Student: What chemical problem does this site on RuvC, the crossover junction endodeoxyribonuclease from Chloroflexota, pose for a 64-residue minibinder?

Target sequence: MDIDNLNTVSSNNYRILGVDPGTYKMGVGIIEKDGTDITFNHSEVIEAGKLVLPNRLKLIYNRLTEVIKDFRPKEIAIEQPYVAKNVKAAMAIGNAQAIAMLAAAEFSIPVSSYPPMTVKQSVTDYGASSKEQVKSMVEIILNIQNDLLSYDASDALAVAICHANQMDVISFIGDN

Starting binder: HRLRVERVIRNGRRYRRVRTRDEDVLFPEQSSIVRALLRFRRRHPGNDDAAEEYFLRLLPVHRR

The predicted pose of the binder on its target:
Amino acid sequence: MDIDNLNTVSSNNYRILGVDPGTYKMGVGIIEKDGTDITFNHSEVIEAGKLVLPNRLKLIYNRLTEVIKDFRPKEIAIEQPYVAKNVKAAMAIGNAQAIAMLAAAEFSIPVSSYPPMTVKQSVTDYGASSKEQVKSMVEIILNIQNDLLSYDASDALAVAICHANQMDVISFIGDN
Amino acid sequence: HRLRVERVIRNGRRYRRVRTRDEDVLFPEQSSIVRALLRFRRRHPGNDDAAEEYFLRLLPVHRR
Repeated sequence: MDIDNLNTVSSNNYRILGVDPGTYKMGVGIIEKDGTDITFNHSEVIEAGKLVLPNRLKLIYNRLTEVIKDFRPKEIAIEQPYVAKNVKAAMAIGNAQAIAMLAAAEFSIPVSSYPPMTVKQSVTDYGASSKEQVKSMVEIILNIQNDLLSYDASDALAVAICHANQMDVISFIGDN
Repeated sequence: HRLRVERVIRNGRRYRRVRTRDEDVLFPEQSSIVRALLRFRRRHPGNDDAAEEYFLRLLPVHRR
């Protein structure tokens, strides 16, 4: 039978790239979505911490561009900076977020942003979850064994899962 | 070994209820745990024992 699913996204290779922004380390996680099903595709941590800020941003941009070319995500989801009292920390994360947005725009890929508590709540049903709880849930959802994930990678995958969950809510009218 | 997932309304709010022989747990309507369980069931149709075991792996994360 043909094309008649209101809940179905593209039937193959619909990838969501999740980003955990940072200028020293940036988490990258990719999942594939088939209807409401999601599976692990790729994860990595972009490490730029030994460089001065302009060069850190350049390295991050170049590597994100390579990842986008290699994996061809249909959407990119980025964790928003936490609203912090430390202006320097907030601005540094904002620079990393802006670089991720620029990389996405280079390839005309739509971007969605999610606050940290929204990501945690979407993955674990609890907005104040620990990083260990988030990592455990990511591993169970995506069927990832052992401690193959760093916290940065698992946080990026959590952002991608959060977006996939949001797509299911938005794309299906009448689902209770 | 039947695993049941239901929608329940209490005090005007919607919930998802998961019942097994040994568990009866109420989750938010948009629960990630329930979504994960339903994804597993779709991939393993007719295998309630496996689905229940998977659900029990998710419970410790929820209870914290």

Tutor: It mixes greasy helical surface, around Met137 and Ile140, with acidic and polar groups such as Asp125, Asp37 and Asn165. A binder has to cover the former without stranding the latter. All structures and binding effects we discuss are inferred by computation, not measured. Each variant is compared with the reference, the best design so far.

Student: What does R39L do?

Tutor: It scores below the reference. Arg39, in the binder's first helix, hydrogen-bonds to the target's Thr36 backbone and Asn165 while lying against Ile38. Leucine cannot make those bonds, which may be why the variant has no reliable pose.

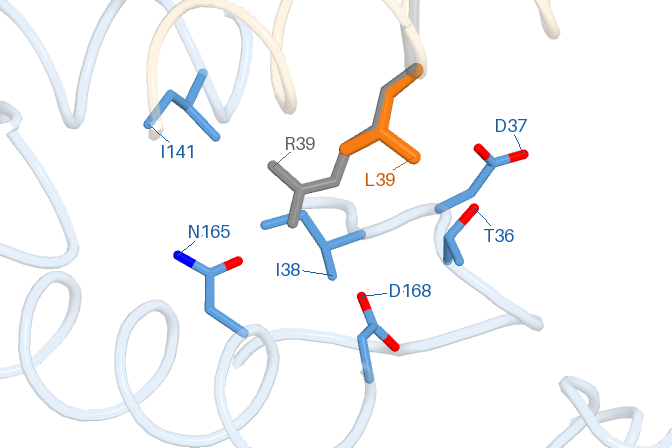
R39L laid onto the earlier pose near target Thr36, Ile38 and Asn165, with the old side chain gray, the new one orange and target residues blue. In every panel, a dashed line is a polar contact in that particular model; the text follows the consensus of the predictions, so the two can differ.

Student: And V61A?

Tutor: The score is about the same. Val61, in the second helix, rests against the target's Thr124 and Met137. Alanine keeps no lasting contact, and binder Leu58 loses Met137 too, so this packing seems dispensable here. Valine stays.

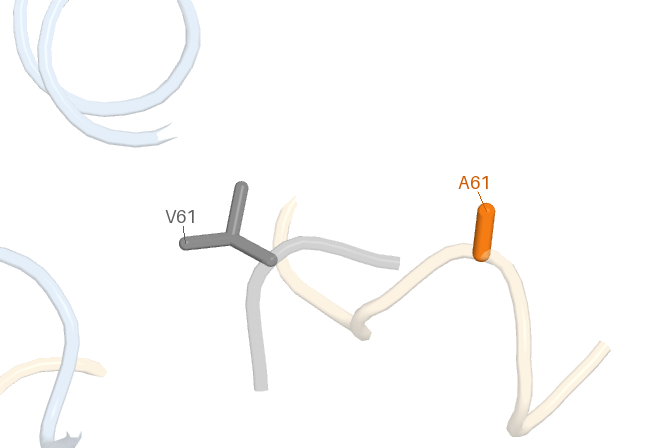
V61A, with the old binder laid onto the new pose.

Student: What about I33T?

Tutor: It scores level with the reference, which stands. Ile33, in the first helix, leans on target Met137 and bonds to Asp125 through its backbone. Threonine keeps that bond and swaps the packing for a side-chain hydrogen bond to Asp125, apparently an even trade.

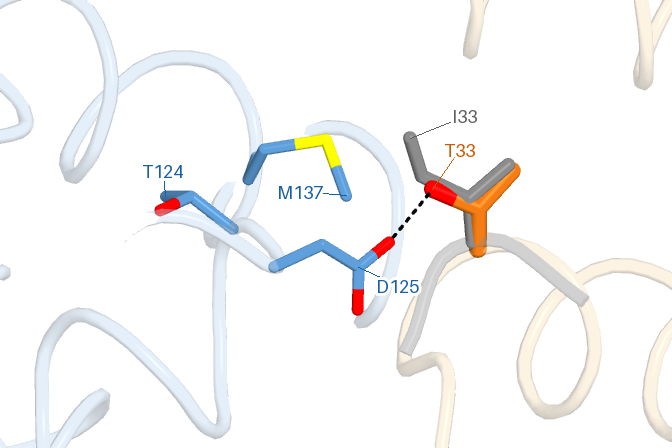
I33T beside target Thr124, Asp125 and Met137.

Student: How does R64Y fare?

Tutor: It is expected to reduce affinity. Arg64, at the binder's tail end, only grazes target Gln133, yet tyrosine leaves the pose uncertain. So faint a contact does not explain the loss.

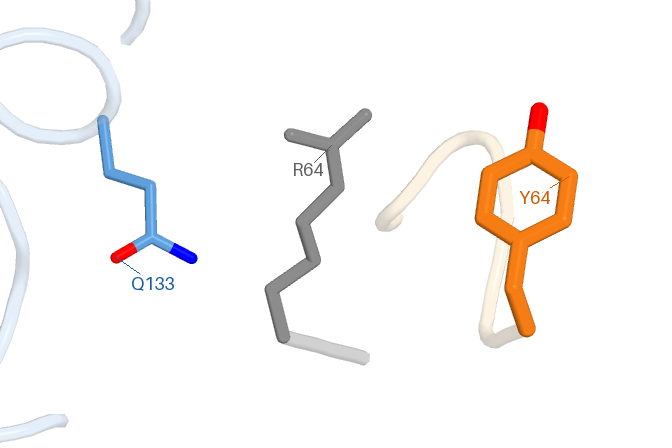
R64Y laid onto the earlier pose near target Gln133.

Student: And A36F?

Tutor: This variant scores below the reference. Ala36, in the first helix, just reaches target Ile141. With phenylalanine no dependable complex emerges, perhaps because the ring has no room.

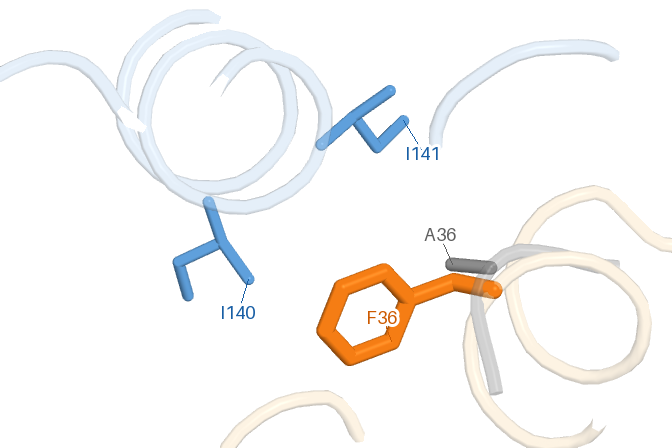
A36F laid out beside target Ile140 and Ile141.

Student: What happens with I33V?

Tutor: It is expected to enhance affinity and becomes the reference. Valine only brushes the target's Asp125 and Met137, where isoleucine bonded and packed, while binder Val61 gains contact with Gln133. A shorter nonpolar side chain may let the helices settle differently, though the local contacts alone do not explain the gain.

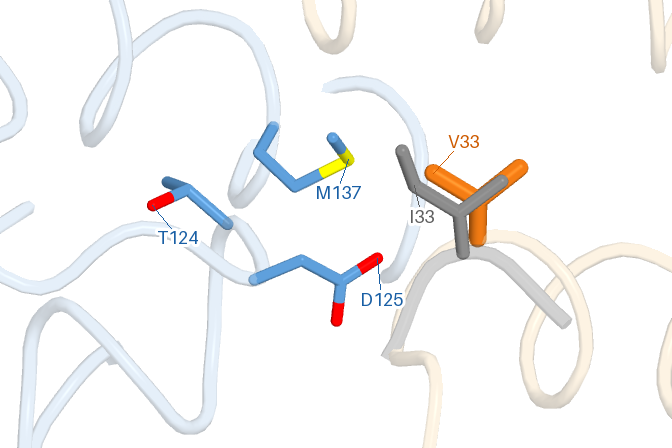
I33V beside target Thr124, Asp125 and Met137.

Student: What of R57Y?

Tutor: It scores far below the new reference. Arg57, in the second helix, lightly touches target Ile140. A ring might seem to suit that greasy neighbor, but the pose becomes unreliable, and the contacts do not say why.

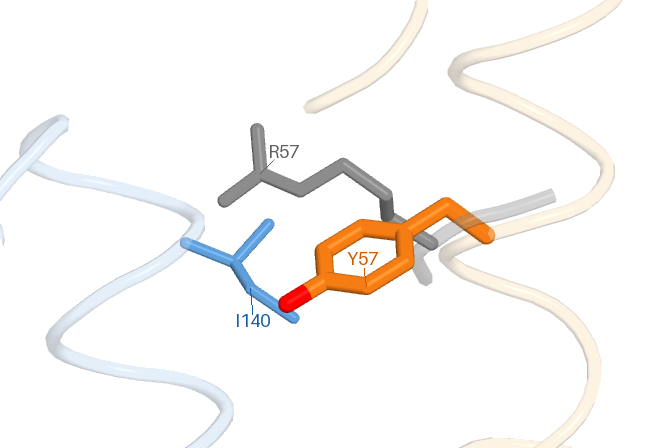
R57Y near target Ile140.

Student: And R39Y?

Tutor: A large drop in affinity is predicted. Arginine's links to target Thr36, Ile38 and Asn165 give way to no trustworthy pose. Tyrosine can hydrogen-bond, but its rigid ring and hydroxyl probably cannot stand in for a flexible chain with a broad polar tip.

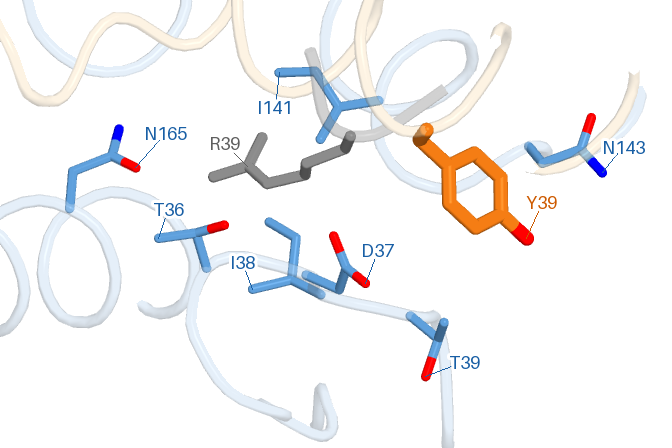
R39Y among target Thr36, Asp37, Ile38 and Asn165.

Student: How about S32A?

Tutor: It scores above the reference and is carried forward. Ser32, early in the first helix, hydrogen-bonds to the backbone of target Val123 and sits against that residue. Alanine gives up this bond, but nestles against both Val123 and Thr124 and keeps its backbone bond to Asp125. Binder His62 also gains a hydrogen bond to Asp125. A snug methyl group seems to suit the spot better than a hydroxyl.

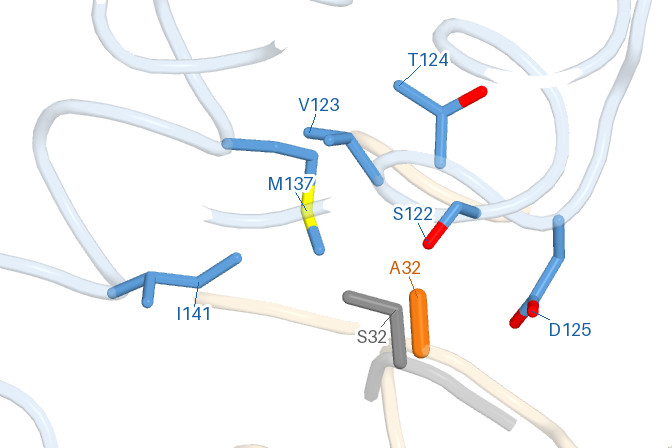
S32A beside target Val123, Thr124 and Asp125.

Student: What does R39Q do?

Tutor: It is expected to reduce affinity. By now Arg39 has added a salt bridge with target Asp168. Shorter, neutral glutamine loses that and the Thr36 and Asn165 bonds, instead touching Asp37 and bonding to the Ile38 backbone. Binder Ala32 also loses Thr124, and binder Arg35 comes near target Lys33, a like charge.

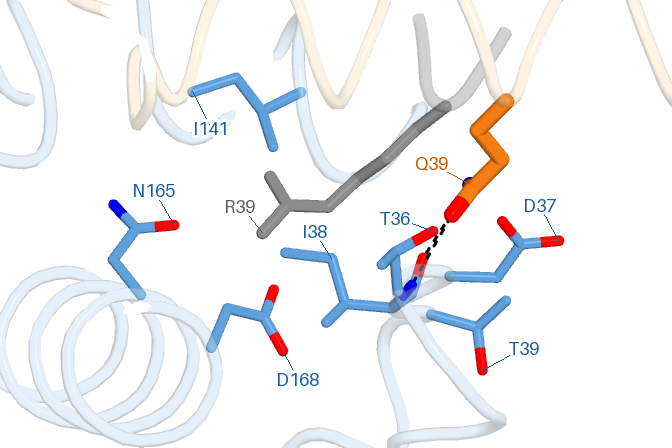
R39Q among target Asp37, Ile38, Asn165 and Asp168.

Student: And A36V?

Tutor: The variant scores far below the reference, with no convincing pose. Alanine's light touch on target Ile141 may mark a tight fit, since both larger residues do poorly. Valine's branching also suits a helix less well.

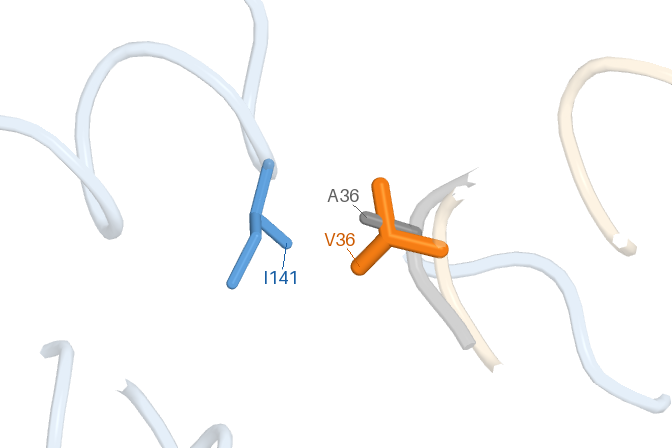
A36V next to target Ile141.

Student: What about R39K?

Tutor: Predicted affinity falls sharply, and the binder finds no secure placement. Lysine keeps the charge, so charge alone seems insufficient. Taking all the replacements together, I infer that arginine's reach and guanidinium group let it join target Thr36, Asn165 and Asp168 at once.

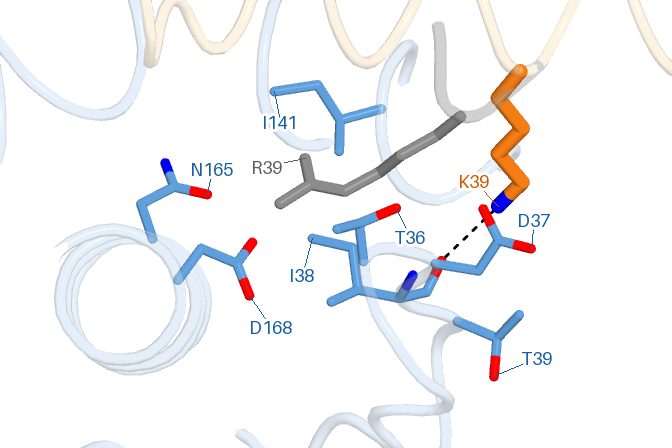
R39K among target Thr36, Ile38, Asn165 and Asp168.

Student: How does P60A fare?

Tutor: It scores far above the reference and replaces it. Neither residue makes lasting contact with the target, and binder His62 even loses its bond to Asp125, so contacts do not explain this. Position 60 lies in the second helix, where proline lacks a backbone hydrogen-bond donor. Alanine may steady that helix.

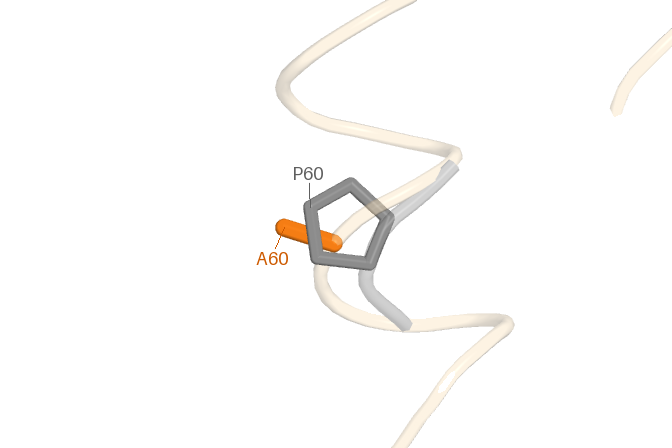
P60A in the binder.

Student: And R64Q?

Tutor: Expected affinity is essentially unchanged, so arginine stays. It skims the target's Glu132 and Gln133, whereas glutamine lies against Gln133. The positive charge seems unnecessary there.

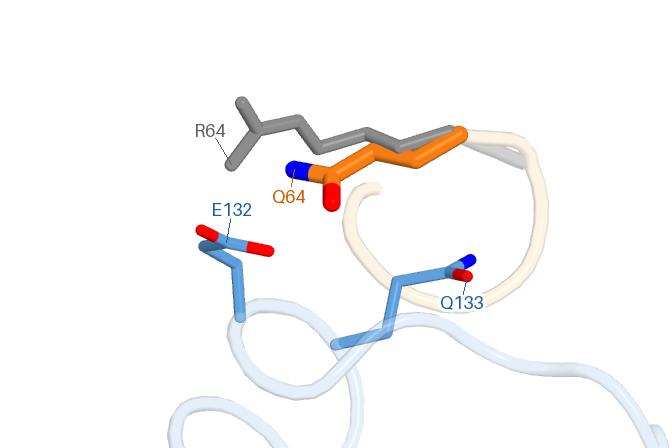
R64Q near target Glu132 and Gln133.

Student: What about I9V?

Tutor: It ties with the reference and is not kept. In the binder's first strand, neither side chain engages the target consistently, so trimming a methyl group plausibly matters little.

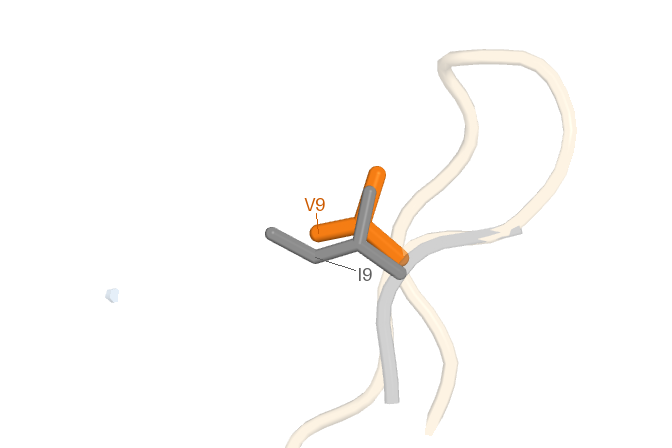
I9V in the binder.

Student: And F27L?

Tutor: The score hardly moves, and phenylalanine stays. Leucine, in the third strand, loses the ring's faint touch on target Asp125. Binder Ser31 loses its bond to Asp125, while His62 gains bonds to Asp125 and Tyr126. These shifts may cancel.

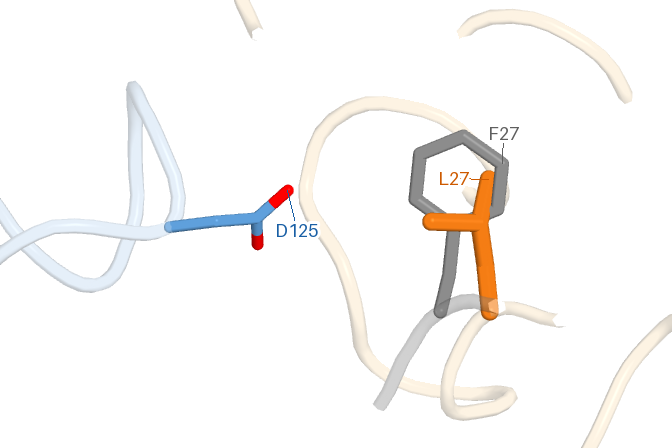
F27L near target Asp125.

Student: What does L26E do?

Tutor: No real change in affinity is expected, and the reference holds. This third-strand position has no regular target contact as leucine or glutamate, which may be why the charge is tolerated.

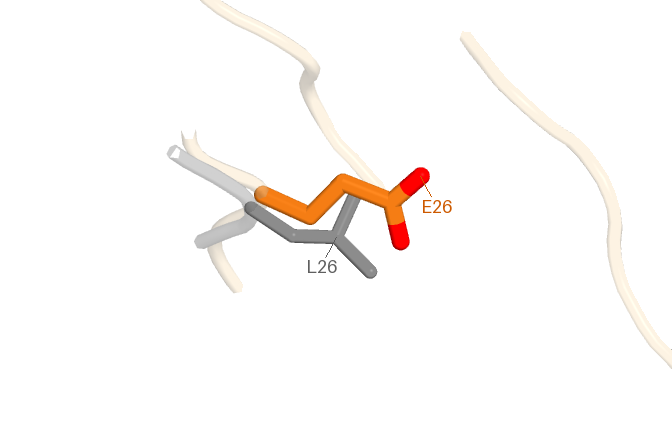
L26E in the binder.

Student: And R64K?

Tutor: It scores on a par with the reference and is not adopted. Like glutamine, lysine rests against target Gln133, where arginine skims Glu132 and Gln133. Flexible polar side chains seem interchangeable here.

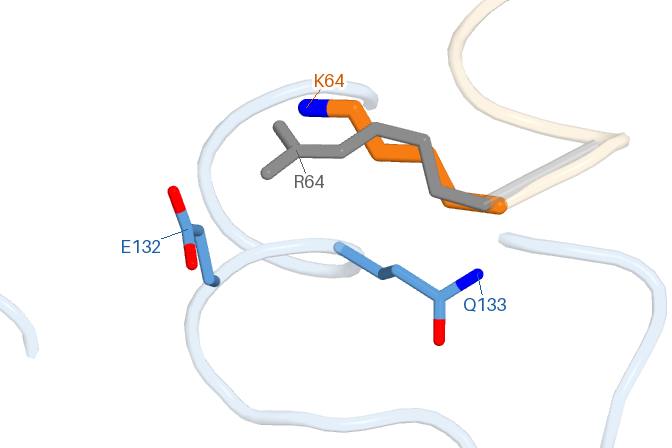
R64K near target Glu132 and Gln133.

Student: Which design comes out best?

Tutor: The one with S32A/I33V/P60A, which scores far above the start and has a confidently predicted interface.

Final binder: HRLRVERVIRNGRRYRRVRTRDEDVLFPEQSAVVRALLRFRRRHPGNDDAAEEYFLRLLAVHRR

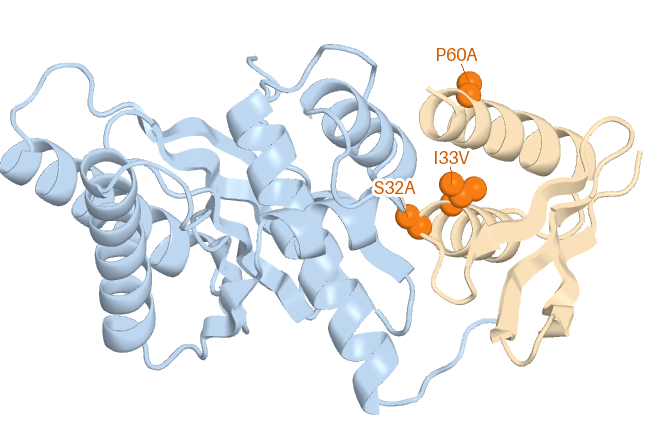
The final complex, with the target pale blue, the binder pale orange and the side chains that differ from the start as orange spheres.

Student: So what does this target want from a binder?

Tutor: The predictions favor a first helix that meets the polar groups. Binder Arg39 bonds to target Thr36 and Asn165 and lies along Ile38, and no replacement tried matches it. Around it, binder Arg35 pairs with Asp168, Arg43 with Asp37, and Arg42 bonds to Thr36. Binder Ser31 and the Ala32 backbone hold target Asp125. Small nonpolar side chains are favored close in, with alanine at binder positions 32 and 36 and valine at 33.

On the second helix, binder Tyr54, Arg57, Leu58 and Val61 cover the target's Met137 and Ile140 patch, and alanine is favored over proline at 60. The predictions argue against replacing Arg39, even with lysine, against enlarging Ala36, and against tyrosine at binder position 57 or 64.